Client: This site mixes aromatic rings with charged side chains, so a binder has to cover greasy surface while giving nearby charges a partner or access to water. The target is a bacterial putative pre-16S rRNA nuclease: MNILGVDYGKNKIGLAWLQTSLDIILPFGLVIEKTREEQLRKLAKIIKEENIDKIVFGWPITLEDMTENKNTERIKKFAEDLYKLTNKEFEFVDERLTTAEARNMEGDASLDEKSAMLILKTFLDVK

The starting nanobody, numbered sequentially along its chain, is: QGQLVESGGGLVQPGGSLRLSCADAGDISNLLAMAWYRQAPGKERELVARIWSDGVINYADFVKGRFTISRDNAKSTLYLQMNSLKPEDTAMYYCAREDLSPTRRFLRYWGQGTRVTVSA

Predicted structure:
């Protein structure tokens, strides 16, 4: 099964790919678009062309406020809209990444891709 | 494991109509969408129609205006009005409920299905 990890951001969306039969997590590029509609369209195309079965998003949690905020509402709405376009199941994992943790990862992948890879690693650990 | 109970299936002639119902006893606070799926013998389960909690509706291409999905929130009941039925519509029809849980997990619940047979 092919799982897409998504580090959702306002300006850049980082992607990672998990092949569960191979137990491999790879960086999978960026989506850089000016509008939500173009971000959704581009992700929907990737999901179809790469035979993605499931999408995993990071869910940011602040220590001061354990409730949803406007940023988490934006991510939730994006995931729901993507599900409407693709009919592919999604879920969230509590984000354990920091920018520092992603910067310490080996390889030439961008920080946004490395964050998406950490999202997928968290998904596997909870599973 | 849903609390979904389908009814309204049966045997009907080509060109006929059926109205499927799905009673949903669940709490609507987490509801993302409800849907009808169908599975013909030897085939994979396929989406027929989906109605979102915000009222958006999607139909599979094969529906071609023949079916109408609706939800009566007061009765907590999902419907599928099926008109102009064809033999190829013969299948087990399943009600599905899709939630986003308070812990942000996608959950899908299935009914046990109701049989629709379209034959001369």
């Amino acid at each position: 099964m092919n799982i897409l990890g998504v580090d959702y951001g306002k300006n850049k969306i980082g992607l990672a790919w998990l092949q569960t039969s191979l137990d491999i997590i790879l960086p999978f590029g960026l989506v850089i678009e000016k509008t939500r509609e173009e971000q959704l369209r581009k992700l929907a195309k990737i999901i179809k062309e790469e035979n993605i079965d499931k999408i995993v998003f990071g869910w940011p949690i602040t220590l001061e406020d354990m409730t949803e905020n406007k940023n988490t509402e934006r991510i939730k709405k994006f995931a729901e809209d993507l599900y409407k376009l693709t009919n592919k199941e999604f879920e969230f994992v509590d984000e354990r990444l920091t920018t520092a943790e992603a910067r310490n990862m080996e390889g030439d992948a961008s920080l946004d891709e490395k964050s998406a890879m950490l999202i997928l690693k968290t998904f596997l650990d909870v599973k | 494991q849903g609390q979904l109970v389908e009814s309204g299936g049966g045997l009907v002639q080509p060109g006929g109509s059926l109205r499927l119902s799905c009673a949903d006893a669940g709490d609507i606070s987490n509801l993302l969408a409800m849907a009808w799926y169908r599975q013909a013998p030897g085939k994979e389960r396929e989406l027929v129609a989906r109605i979102w909690s915000d009222g958006v509706i999607n139909y599979a291409d094969f529906v071609k205006g023949r079916f109408t999905i609706s939800r009566d929130n007061a009765k907590s009941t999902l419907y599928l009005q099926m008109n102009s039925l064809k033999p190829e519509d013969t299948a087990m029809y399943y009600c599905a409920r899709e939630d986003l849980s308070p812990t942000r997990r996608f959950l899908r619940y299935w009914g046990q299905g109701t049989r629709v047979t379209v034959s001369a």

Consultant: The site spans helix, strand and loop residues, and the starting nanobody has no reliable placement on it. All structures and binding effects here are computed by a model, not measured.

Client: How do W52→V and N58→Q, both in the binder's CDR2, alter the interaction?

Consultant: It is predicted to diminish. One swap trades a large ring for a small branched group, and the other lengthens an amide. Neither version is placed reliably, so contacts cannot explain the loss. The start remains the baseline.

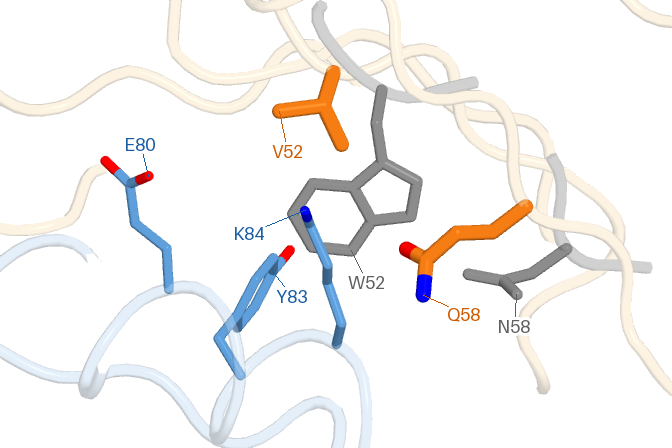
W52→V and N58→Q near target E80, Y83 and K84, with old side chains gray, new ones orange and target residues blue. Throughout, dashed lines are the polar contacts of just the one model drawn; a bond that most other predictions lack is treated as absent in the text.

Client: Up, down or flat: binding after T103→S in CDR3?

Consultant: Flat, by prediction. Serine keeps the hydroxyl and drops a methyl group. The binder's position stays uncertain, and the swap is not kept.

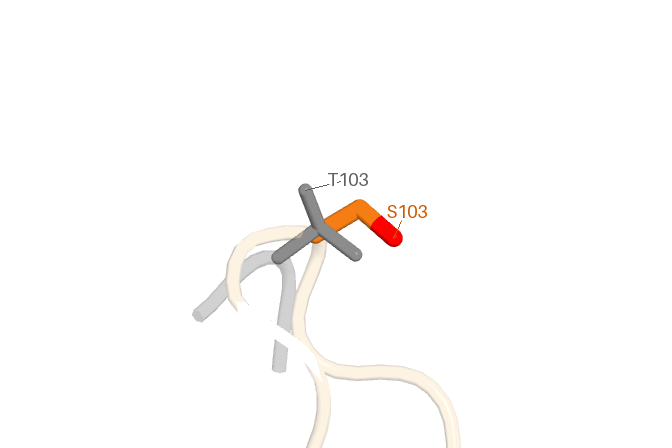
T103→S, with no target residue near enough to draw.

Client: What is your verdict on W52→E in CDR2 with L100→M in CDR3: a help, a hindrance or neither?

Consultant: A predicted hindrance. An acid replaces an aromatic ring, and a flexible chain replaces a branched one. With no dependable pose before or after, neither can be singled out, and both are dropped.

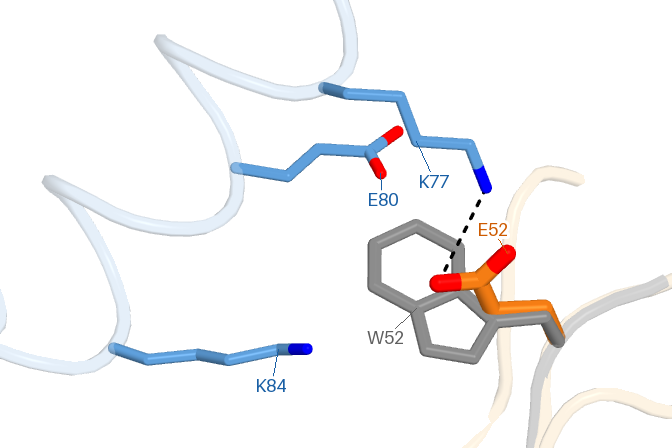
W52→E near target K77, E80 and K84, with the old binder laid onto the new pose.

Client: What does R104→M in CDR3 do to the interaction?

Consultant: It leaves the predicted strength about the same. The design does settle into a pose, with methionine against target W59, K76 and F92. A nonpolar chain plausibly suits those rings and the lysine's hydrocarbon stem, but the baseline stays.

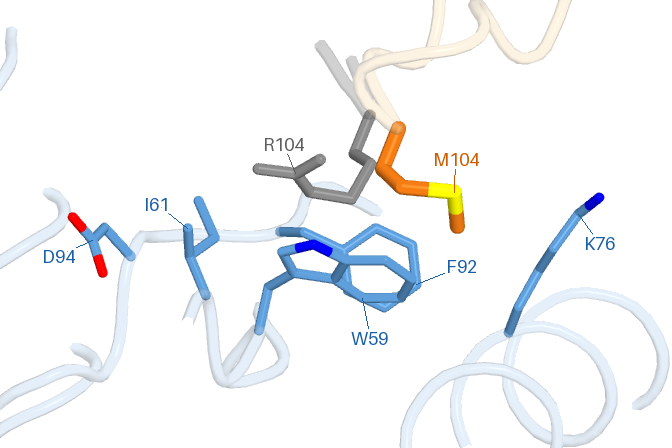
R104→M with target W59, I61, K76, F92 and D94.

Client: Which way does binding go with F106→D and R108→N in CDR3?

Consultant: Down, in the model. The loop loses a ring and a positive charge while gaining an acid. Neither this design nor the baseline docks convincingly, so the cause is unclear. The pair is discarded.

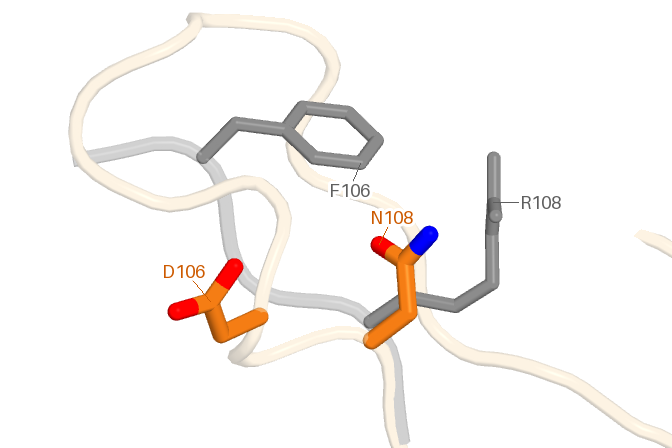
F106→D and R108→N, with the old binder laid onto the new pose and no target residue close enough to show.

Client: Do N58→I in CDR2 and T103→S in CDR3 together help or hinder?

Consultant: They are predicted to help. A pose emerges in which binder I58 grazes target K84 and binder S103 grazes target F92. Since T103→S alone changes little, the isoleucine seems to contribute, perhaps only in combination, though such light contacts hardly explain the gain. This design becomes the baseline.

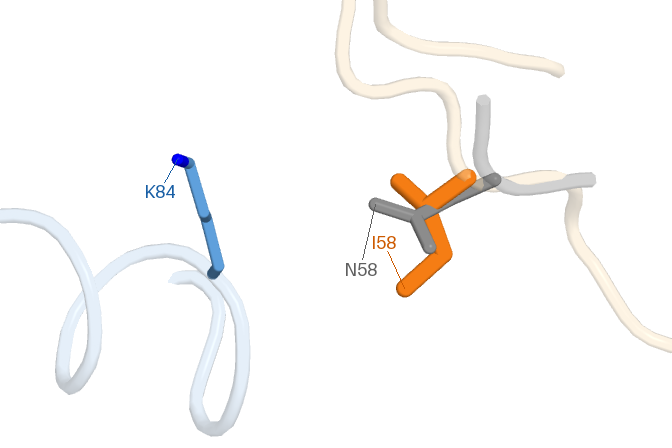
N58→I beside target K84.

Client: State how F106→L in CDR3 alters the interaction.

Consultant: It is predicted to be greatly diminished. The phenylalanine rests against target Y83 and E89, whereas with leucine the binder loses its defined placement. Leucine is also hydrophobic, so the ring's breadth and flatness probably matter. F106 stays.

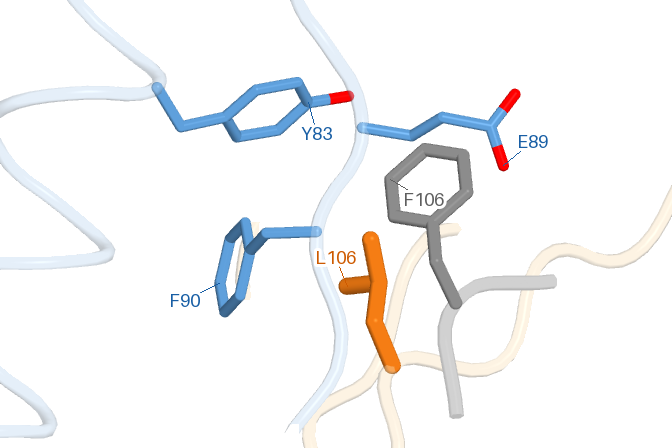
F106→L with target Y83, E89 and F90.

Client: Is binding up, down or flat after W52→F in CDR2?

Consultant: Sharply up, by prediction. Both rings lie against Y83 and K84 on the target's helix, so the partners alone do not explain it. Perhaps the smaller phenyl ring fits more comfortably while preserving aromatic packing. F52 joins I58 and S103 in the baseline.

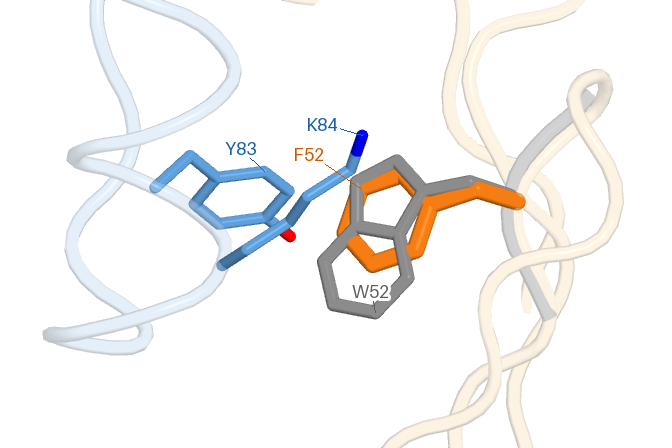
W52→F beside target Y83 and K84.

Client: Your verdict on I58→L in CDR2 with R108→S in CDR3?

Consultant: A hindrance to modelled binding. Leucine makes fuller contact with target K84, and binder F106 picks up target F90. However, the salt bridge from binder R108 to target E89 disappears, and serine finds no lasting partner. The lost charge pair may outweigh the added packing. Neither swap is kept.

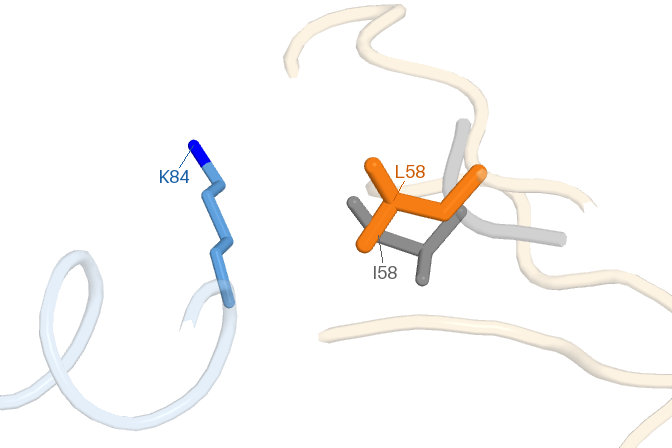
I58→L beside target K84.

Client: How does the interaction respond to L32→F in CDR1 with F52→Y in CDR2?

Consultant: It is expected to weaken greatly. In the baseline, L32 sits against target E80, Y83 and F90, and F52 against target Y83 and K84. The new design has no trustworthy pose. Both swaps add bulk around Y83, so crowding is plausible, but either could be responsible. The baseline holds.

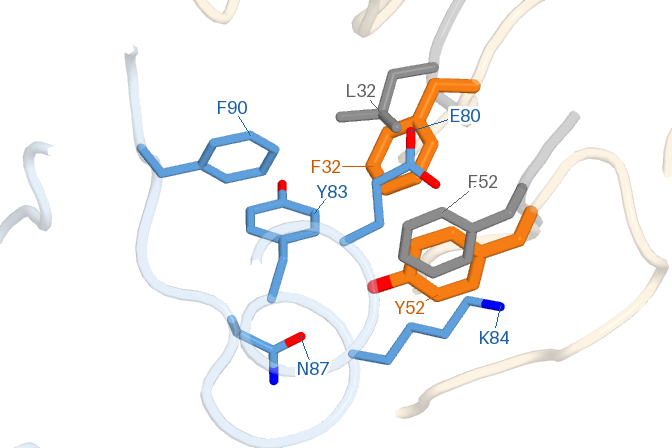
L32→F and F52→Y among target E80, Y83, K84, N87 and F90.

Client: Up, down or flat for V56→W in CDR2?

Consultant: Predicted flat. Valine and tryptophan both lean on target K84, and the much larger ring finds no additional partner. This position seems to have spare room without rewarding extra size, so valine stays.

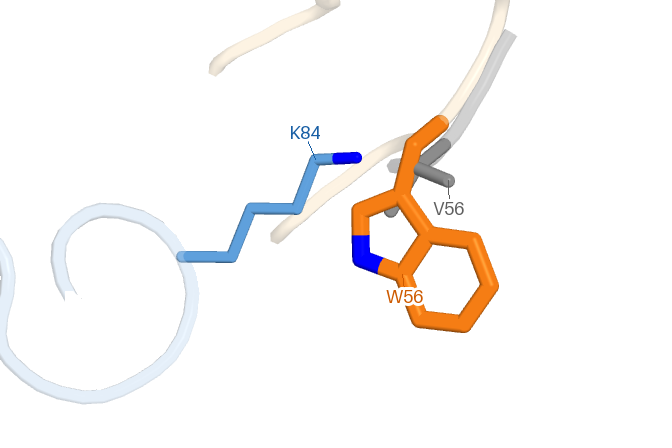
V56→W beside target K84.

Client: Are R50→G in CDR2 and R104→Q in CDR3 a help, a hindrance or neither?

Consultant: A large predicted hindrance. Binder R50 hydrogen-bonds to target Y83 and N87 and lies against Y83. Binder R104 covers target W59 and F92, makes a backbone-to-backbone hydrogen bond with F92, and forms a salt bridge with D94. After both swaps, the binder cannot be placed with confidence. Arginine offers reach, packing surface and hydrogen-bond donors, but this pair cannot tell us which arginine is missed more. Both are retained.

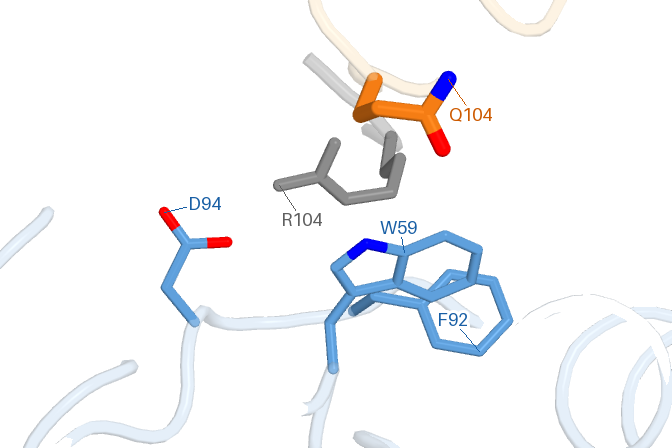
R104→Q near target W59, F92 and D94, with the variant laid onto the earlier design's pose.

Client: How do F52→R in CDR2 and L100→F in CDR3 change the interaction?

Consultant: The computed interaction is much weaker. The baseline has F52 against target Y83 and K84, and L100 against target F90, while the variant has no settled pose. Arginine might repel K84, or the new ring might crowd F90. The effects cannot be separated, and neither swap carries forward.

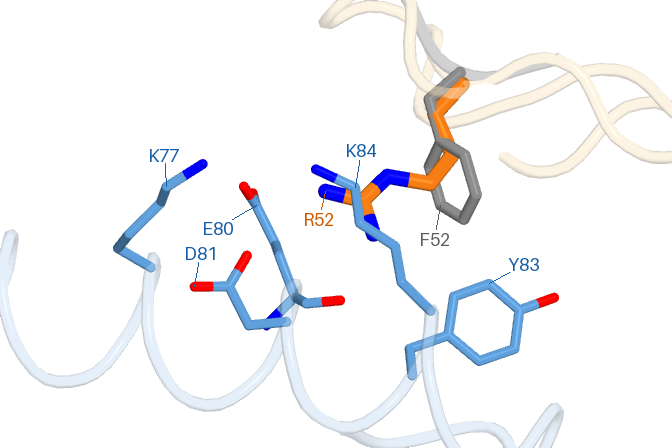
F52→R near target K77, E80, D81, Y83 and K84, with the variant laid onto the earlier design's pose.

Client: Where does binding go with L32→I in CDR1 and I58→N in CDR2?

Consultant: Up, in the prediction. Binder I32 keeps target Y83 and F90 but leaves E80. The restored asparagine turns a glancing contact with target K84 into a hydrogen bond to its backbone, which isoleucine's side chain cannot make. Binder L100 also moves from target F90 to F92, while binder F106 gains F90. The benefit could come from the bond, the repacking or both. The two swaps enter the baseline.

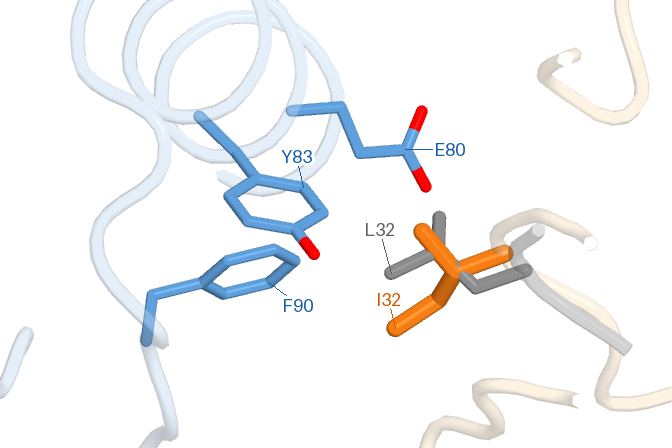
L32→I with target E80, Y83 and F90.

Client: What is the verdict on R50→F in CDR2 with R104→M in CDR3?

Consultant: A severe hindrance, as modelled. The pose shifts. Binder position 50 gives up its hydrogen bonds to target Y83 and N87 and only brushes I61 and M66. Position 104 leaves target W59, F92 and D94 for Y83, E89 and F90. Binder V56 loses target K84, and L100 slips from F92 back to F90. Because R104→M is tolerated in the starting design, I suspect the loss of R50, although the backgrounds differ. The baseline is unchanged.

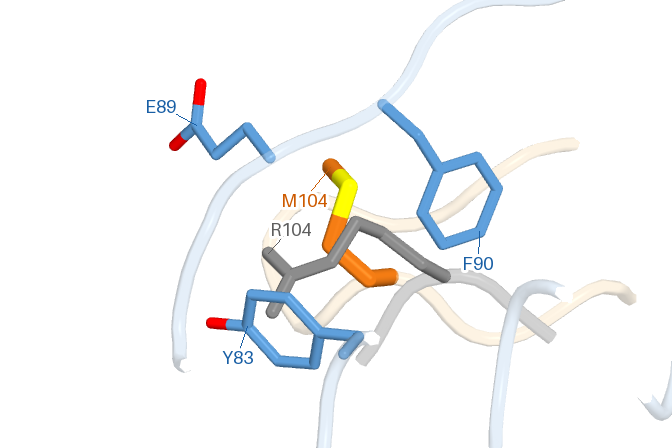
R104→M near target Y83, E89 and F90, with the old binder laid onto the new pose.

Client: State how R104→G alone, in CDR3, alters the interaction.

Consultant: It leaves the predicted interaction essentially unaltered. Glycine loses the packing against target W59 and F92 and the salt bridge to D94, but keeps the backbone hydrogen bond to F92. Binder L100 also gains target F90. The main chain may be what counts beside this strand, which further implicates R50 in the designs that replace both arginines. The baseline keeps R104.

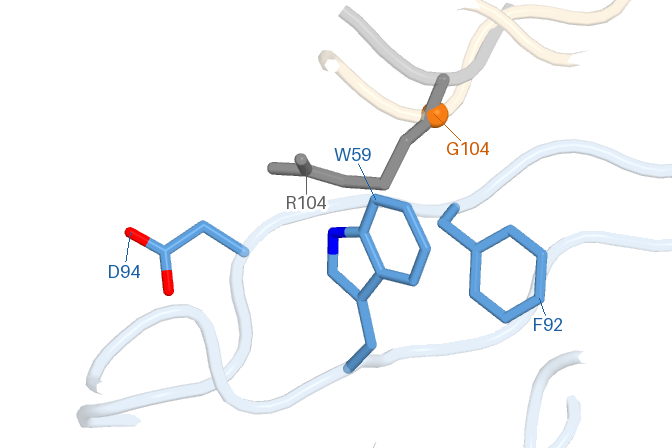
R104→G with target W59, F92 and D94.

Client: Is F106→Y in CDR3 a help, a hindrance or neither?

Consultant: A major hindrance to predicted binding. Tyrosine still lies against target Y83 and E89 and adds a hydrogen bond to Y83, but it loses contact with F90. That modest change does not fully explain so large a drop. The hydroxyl may displace the ring, or cost more to strip of water than the bond repays. F106 stays.

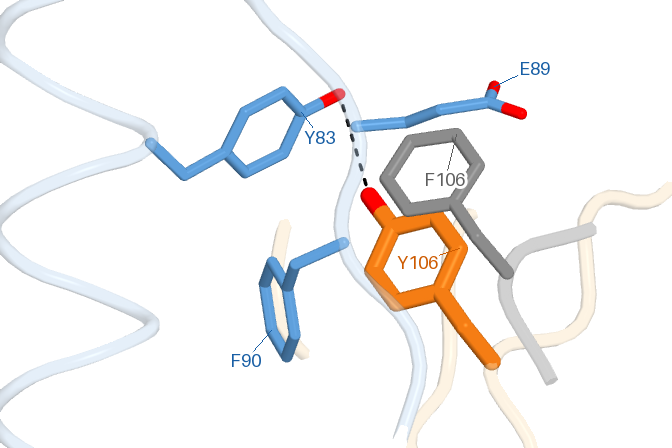
F106→Y with target Y83, E89 and F90.

Client: Which design comes out best overall?

Consultant: The one carrying L32→I, W52→F and T103→S, with position 58 back at asparagine. Its predicted binding is far better than the start's, and its modelled interface is moderately confident. Its sequence is: QGQLVESGGGLVQPGGSLRLSCADAGDISNLIAMAWYRQAPGKERELVARIFSDGVINYADFVKGRFTISRDNAKSTLYLQMNSLKPEDTAMYYCAREDLSPSRRFLRYWGQGTRVTVSA

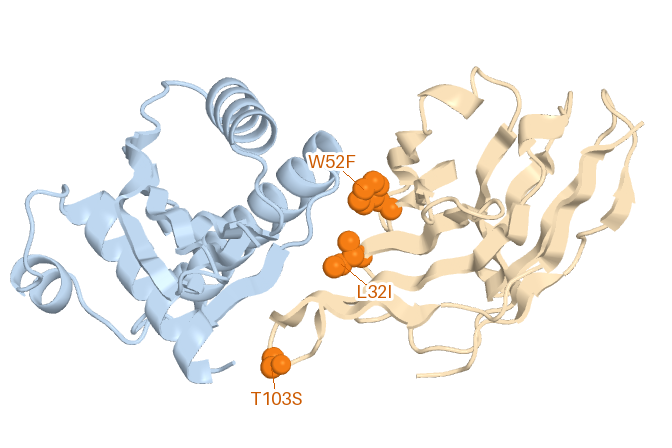
The whole final complex, with the target pale blue, the binder pale orange and side chains that differ from the start as orange spheres.

Client: What does this target want from a binder?

Consultant: The predictions favor a close fit around target Y83. Binder I32, F52 and F106 pack around it, while R50 and E98 supply hydrogen bonds. Phenylalanine is preferred over tryptophan at 52, and over leucine or tyrosine at 106. A branched aliphatic chain at 32 and arginine at 50 also look favorable, though that evidence comes from paired swaps.

Around this center, the favored design pairs binder D54 with target K84 and binder R108 with target E89, while N58 bonds to the K84 backbone and L100 rests on target F92. Binder position 56 tolerates a larger hydrophobe, and 104 can lose its side chain while keeping its backbone bond. The predictions argue against shrinking the ring at 106 or adding a hydroxyl to it and, less certainly, against charge at 52, extra bulk around Y83, or removing the arginines at 50 and 108.